The target is a DNA-binding transcriptional regulator of the MarR family from Alphaproteobacteria, possibly just one domain of it. Its site is largely helical, with nonpolar patches set among numerous arginines.

Target sequence: MKRSEISLVALRRILRATELYGRELARAAGLTPVQIRVLQVLDGPDILTPKAIAARMGVSQATMTTLIDRLVAKGLVERQRSETDRRQMNVRVTEAGRAALARAPDPLHDRYVSAFEALPDWEQAMIVAALERVAGLLDAGHLDASPVLDLGDLRKSP

Starting binder, a 66-residue minibinder with three helices: QPLSDEELFKEFKEAQDEYVTVDSSDIDDYEKAFEKFRKAFDALIENSTDSSDIQKAIYFMFEVNF

The two are predicted to dock like this:
């Protein structure tokens, strides 16, 4: 097997591991991983429209509207008309939504961070360099029409 | 019959939409939507030659989990 194929298999295994943990977390909290992530985004400092959340998540606006309707029906999110643009409907997490987030078990993140920080400094540096290089390789295949990679490098959507 | 890059991505987007909108109150419906999404994601990652489509799928999984 070529090294490129081994690298892609490893990446896919990492993504499946994070997916499985996210699902377990959501099951314990009575929400799906996507619903929890949307609540986390809404609990952040920015005031967001459904369109902005959809762009961030890489899904259609119609799909995000359906998800938000379910969260509103559960009492976890509410819609508010913008005071500065009455055509704009903002979404906010409710007190119940914040309580649901607080009860959610931590995802794979805490296990990974604990294990990572116990590694020797040279191994931590090697892993960071490798991950940054992989992110750069994935980003190099994208011009103008694609969502940007995570880690704060946001660009125009197609 | 192998799927084209366009067909692989179309199937992924359909499964993604279903996974994003599934009702969490019915665990059987959730598990079916997740299974369909996982199969479509795996097929895309393993068989597509379109790096942009692969990156969009990977970006979604990172955004949901991190």
């Amino acid at each position: 097997m070529k090294r490129s194929e081994i690298s892609l298999v490893a990446l896919r295994r990492i993504l499946r591991a994070t997916e499985l943990y996210g699902r377990e977390l959501a099951r314990a909290a009575g929400l799906t991983p996507v619903q929890i992530r949307v609540l986390q985004v809404l609990d952040g400092p920015d005031i967001l429209t459904p369109k902005a959340i959809a762009a961030r998540m890489g899904v259609s606006q119609a799909t995000m509207t359906t998800l938000i309707d379910r969260l509103v029906a559960k009492g976890l999110v509410e819609r508010q008309r913008s005071e500065t643009d009455r055509r704009q409907m903002n979404v906010r997490v409710t007190e119940a939504g914040r309580a649901a987030l607080a009860r959610a078990p931590d995802p794979l993140h805490d296990r990974y961070v604990s294990a990572f920080e116990a590694l020797p400094d040279w191994e931590q540096a090697m892993i960071v360099a490798a991950l940054e290089r992989v992110a750069g390789l994935l980003d190099a295949g994208h011009l103008d029409a694609s969502p940007v990679l995570d880690l704060g490098d946001l660009r125009k959507s197609p | 019959q192998p799927l084209s890059d366009e067909e692989l991505f179309k199937e992924f987007k359909e499964a993604q939409d279903e996974y994003v909108t599934v009702d969490s109150s019915d665990i059987d419906d959730y598990e079916k939507a997740f299974e369909k999404f996982r199969k479509a994601f795996d097929a895309l990652i393993e068989n597509s030659t379109d790096s942009s489509d692969i990156q969009k799928a990977i970006y979604f999984m990172f955004e949901v989990n991190f």

All structures and binding effects here are model predictions, and experiments might show something different.

## Mutant 1: E63A

In binder helix 3, E63 formed salt bridges with the target's R37 and R56. Changing it to alanine was expected to leave affinity about the same. A63 lost both bridges but still touched target M57 and hydrogen-bonded to R37 through the backbone, suggesting that the charge added little.

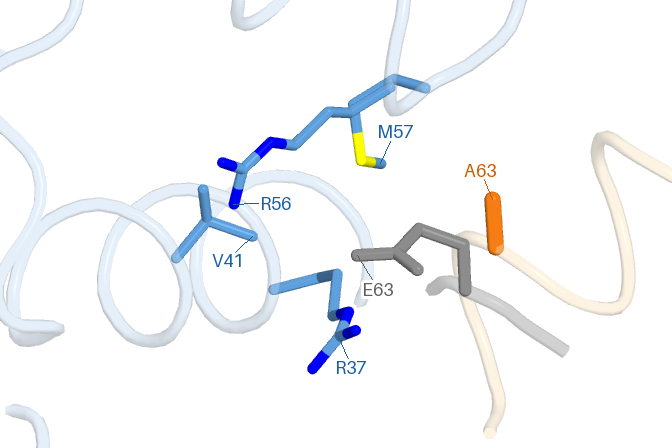
E63A beside target R37, R56 and M57, with the old side chain in gray, the new in orange and target residues in blue. Throughout, dashed lines are the polar contacts of just the one model drawn; the description keeps to bonds found in a majority of the models.

## Mutant 2: Y19I and D23R

Y19, in binder helix 1, lay against target V34, while D23, in the following loop, paired with target R70. Together, the changes were expected to reduce affinity. I19 hardly reached V34, and R23 put a positive charge beside R70. Lost packing, repulsion or both could be responsible.

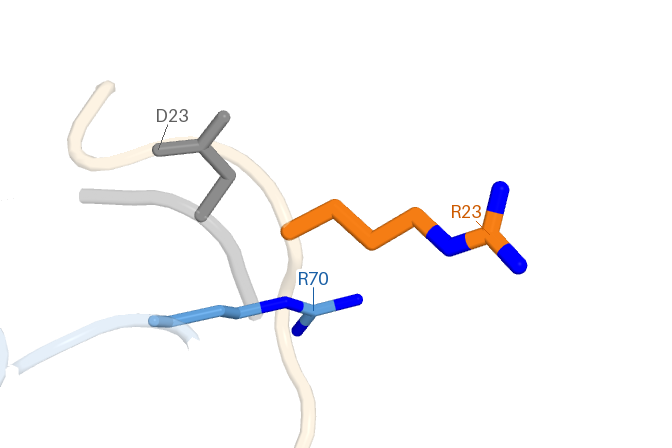
D23R beside target R70.

## Mutant 3: I58V and F60M

Within binder helix 3, I58 grazed target L11 and L15, and F60 rested on target V59. Predicted affinity fell with this pair. V58 met target L138, but M60 only brushed target M57 and G58. Losing the ring's contact may have mattered, although neither change was tried alone.

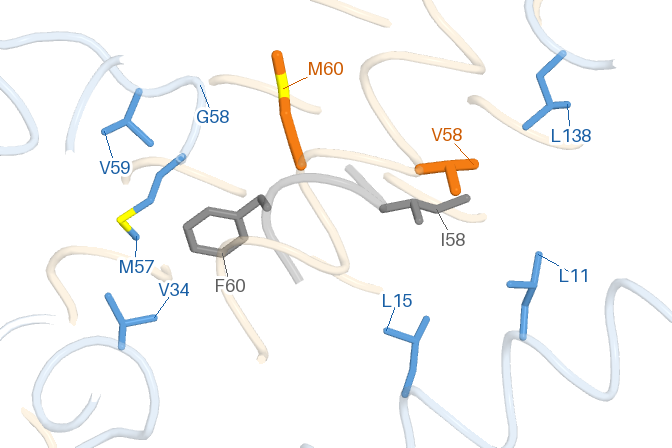
F60M and I58V near target L11, L15, M57, G58, V59 and L138.

## Mutant 4: Q16I and F62N

The binder's Q16, in helix 1, touched target V59, and its F62, in helix 3, covered target L15. This mutant was expected to have reduced affinity. The binder moved, I16 scarcely met V59, and N62 found no lasting partner. Polar asparagine is a poor match for leucine, but either change could have contributed.

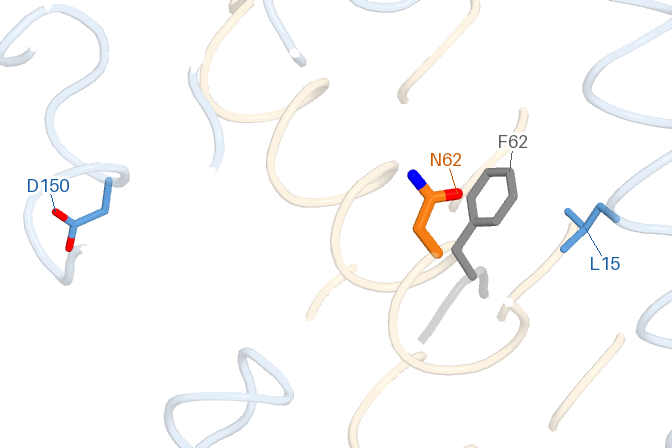
F62N with target L15 and D150.

## Mutant 5: Q16P

Here the glutamine next to target V59 became proline. A large reduction in affinity was predicted, and the binder could not be placed reliably. Proline lacks the backbone NH needed for helical hydrogen bonding, so it may have disrupted helix 1.

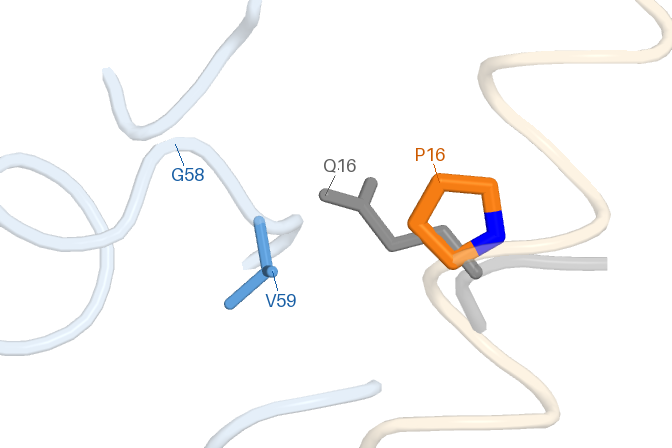
Q16P near target G58 and V59.

## Mutant 6: Y30R

Y30, in binder helix 2, spread across target R23, T32 and P33. Arginine in its place was expected to reduce affinity. Of those contacts only T32 remained, and the binder settled differently. A flat ring probably suited this surface better than a flexible, positive side chain near target R23.

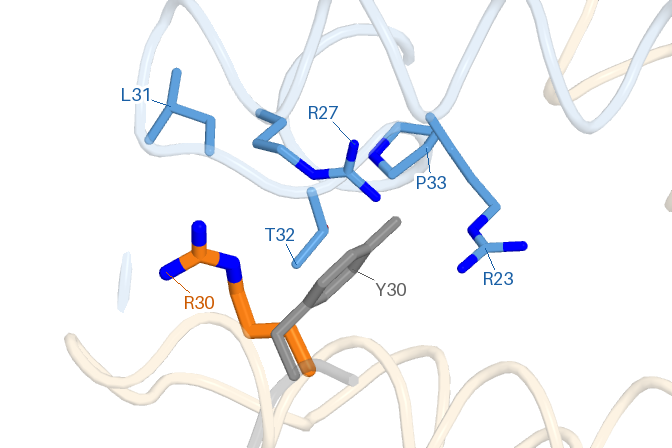
Y30R among target R23, R27, T32 and P33.

## Mutant 7: R38Y and I58Y

R38, in binder helix 2, sat near the similarly charged target R16, while binder I58 lightly touched target L11 and L15. The two tyrosines were expected to reduce affinity sharply. Yet Y38 lay against R16, and Y58 reached target L8, L11 and L138. These gains do not explain the result, though binder E31 did lose its salt bridge to target R27.

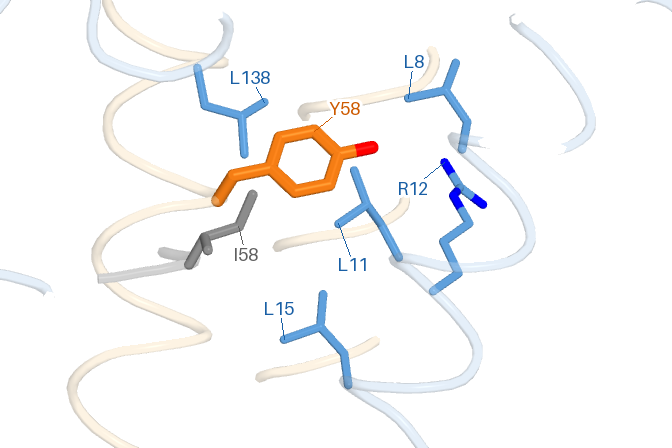
I58Y among target L8, L11, L15 and L138.

## Mutant 8: F34Y

Binder F34 leaned on target E19 and R23 from helix 2. Adding a hydroxyl made no appreciable difference to predicted affinity. Y34 gained hydrogen bonds to target R16 and E19, but the binder lost contacts with target R27, which may have offset them.

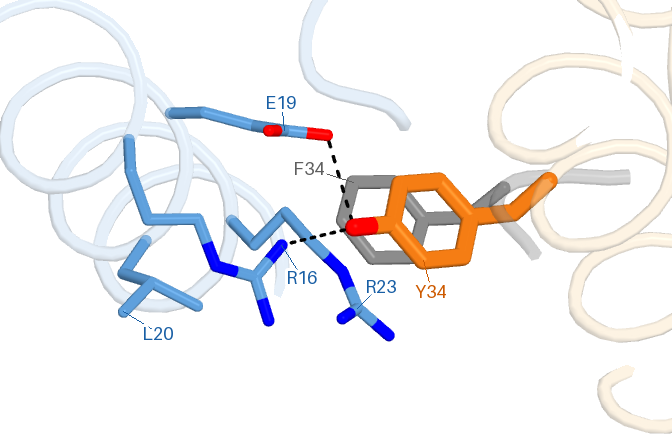
F34Y beside target R16, E19 and R23.

## Mutant 9: Q16W

Tryptophan replaced binder Q16, the neighbor of target V59. Affinity was expected to drop steeply. W16 still touched V59, but binder D17 and V20 lost packing against target T63 and L67, respectively. With every Q16 mutant faring worse, this spot may need a slender, polar residue that sits comfortably in a helix.

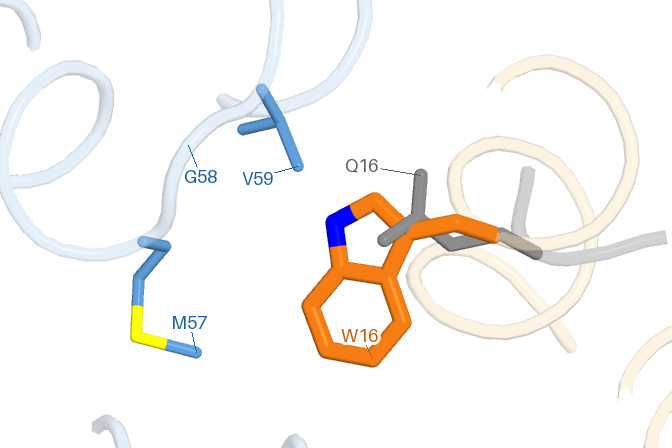
Q16W near target M57, G58 and V59.

## Mutant 10: E46A

E46, in binder helix 2, made a salt bridge with target R12. With alanine there, expected affinity was essentially unchanged. A46 had no consistent target contact, but binder D42 paired with R12 instead, probably compensating.

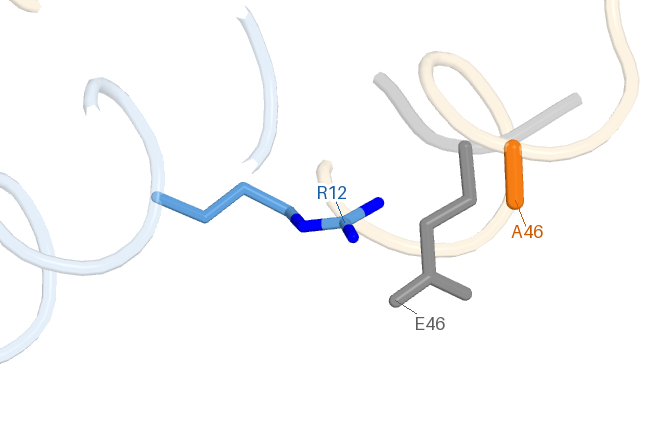
E46A beside target R12.

## Mutant 11: T21L

In binder helix 1, T21 touched target T63 and T66 and made a backbone hydrogen bond with target R70. Leucine was expected to enhance affinity. L21 kept these contacts and also reached target L67, so its longer, nonpolar side chain likely fitted the patch more fully. Binder Q16 also hydrogen-bonded to the backbone of target G58, while binder D23 lost its bridge to R70. This mutant replaced the starting binder as the best design so far.

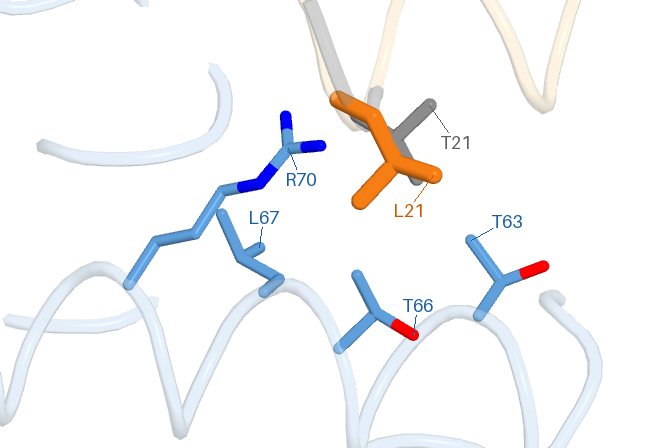
T21L among target T63, T66, L67 and R70.

## Mutant 12: S24A and N65H

On the T21L background, binder loop residue S24 hydrogen-bonded to the backbone of target G30 and touched target L31. N65, in binder helix 3, met target T18. The pair was expected to enhance affinity further. A24 gave up the hydrogen bond but nestled against target A26, G30 and L31, while H65 reached target P33 as well as T18. Broader packing at either position could explain the gain. Both changes were carried forward with T21L in the best design so far.

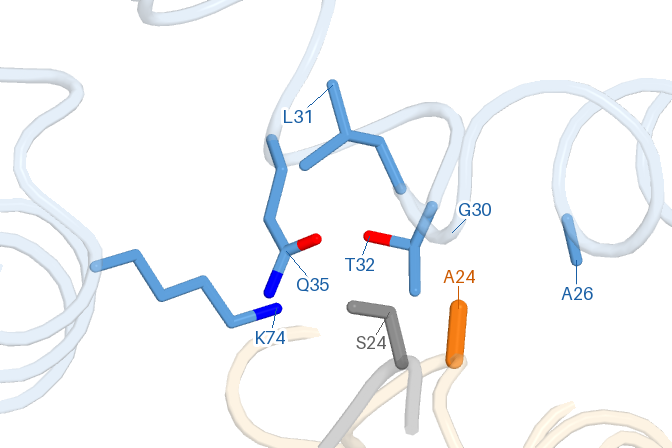
S24A near target A26, G30, L31 and K74.

## Mutant 13: Y59H

Y59, in binder helix 3, hydrogen-bonded to the backbone of target R56 and touched target L143. Histidine was expected to give much the same affinity as the best design so far, and was not kept. H59 preserved the hydrogen bond without reaching L143, suggesting that the latter contact was dispensable.

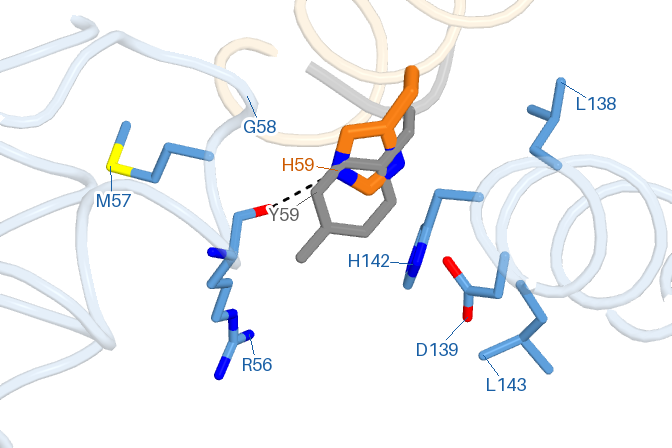
Y59H near target R56 and L143.

## Mutant 14: Q55R

Q55, also in binder helix 3, hydrogen-bonded to the backbone of target L138 and lay against target D139. Predicted affinity held steady with arginine, which was not retained. R55 traded the hydrogen bond for salt bridges to target D139 and D153. Such pairs may gain little because their charges must shed water to meet.

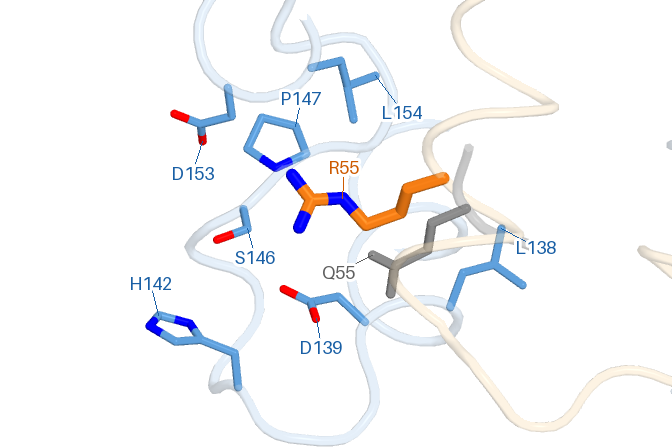
Q55R near target L138, D139 and D153.

## Mutant 15: L21F and F41I

Binder L21 lay against target T63, T66 and L67, while F41, in binder helix 2, contacted target L15. Relative to the best design so far, a severe reduction in affinity was expected. F21 kept leucine's contacts and added packing against target R70, whereas I41 lost touch with the target. Uncovering L15 or crowding at position 21 could be the cause, but the two were not separated.

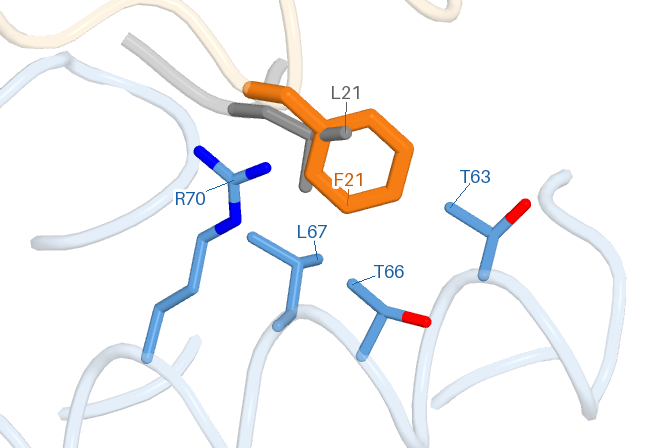
L21F among target T63, T66, L67 and R70.

## Mutant 16: Q55I

Isoleucine replaced binder Q55, the partner of target L138 and D139. This was expected neither to enhance nor to reduce affinity noticeably, so glutamine stayed. I55 made a nonpolar contact with L138 in place of the hydrogen bond. Given the similar result with arginine, the position appeared tolerant of varied chemistry.

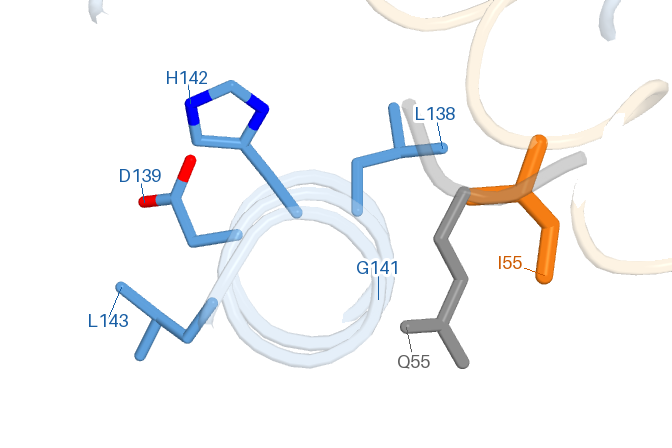
Q55I near target L138 and D139.

## What the predictions favor

The best design overall was mutant 12, carrying T21L, S24A and N65H, with a confidently modelled interface and higher expected affinity than the starting binder.

Final sequence: QPLSDEELFKEFKEAQDEYVLVDASDIDDYEKAFEKFRKAFDALIENSTDSSDIQKAIYFMFEVHF

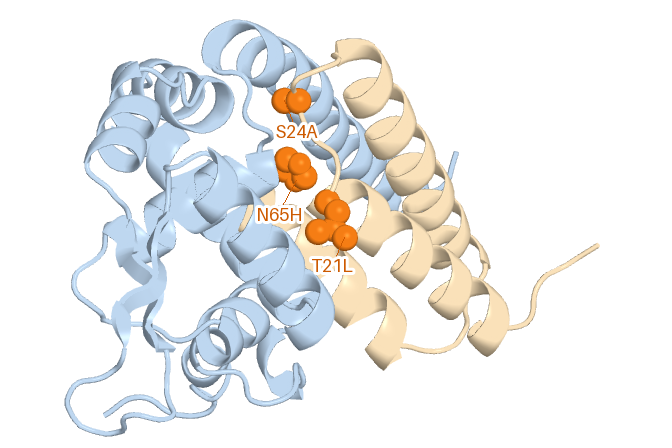
The final complex, with the target in pale blue, the binder in pale orange and the changed side chains as orange spheres.

The predictions favored well-fitted packing over added charge pairs. On the binder, that meant leucine at 21, joining V20 against target T63 and L67, and tyrosine at 30 over target T32 and P33. Small A24 beside target A26, G30 and L31 and the H65 ring against target T18 and P33 were favored as a pair. Binder position 16 did best with glutamine, near target G58 and V59.

The binder's aromatic Y19, F41, F60 and F62 seemed worth keeping, as did I58, though each was changed only alongside another residue. Binder positions 34, 46, 55, 59 and 63 tolerated the alternatives tried. The predictions argued against proline or tryptophan at 16, arginine at 30 and, less certainly, a positive charge at 23 facing target R70.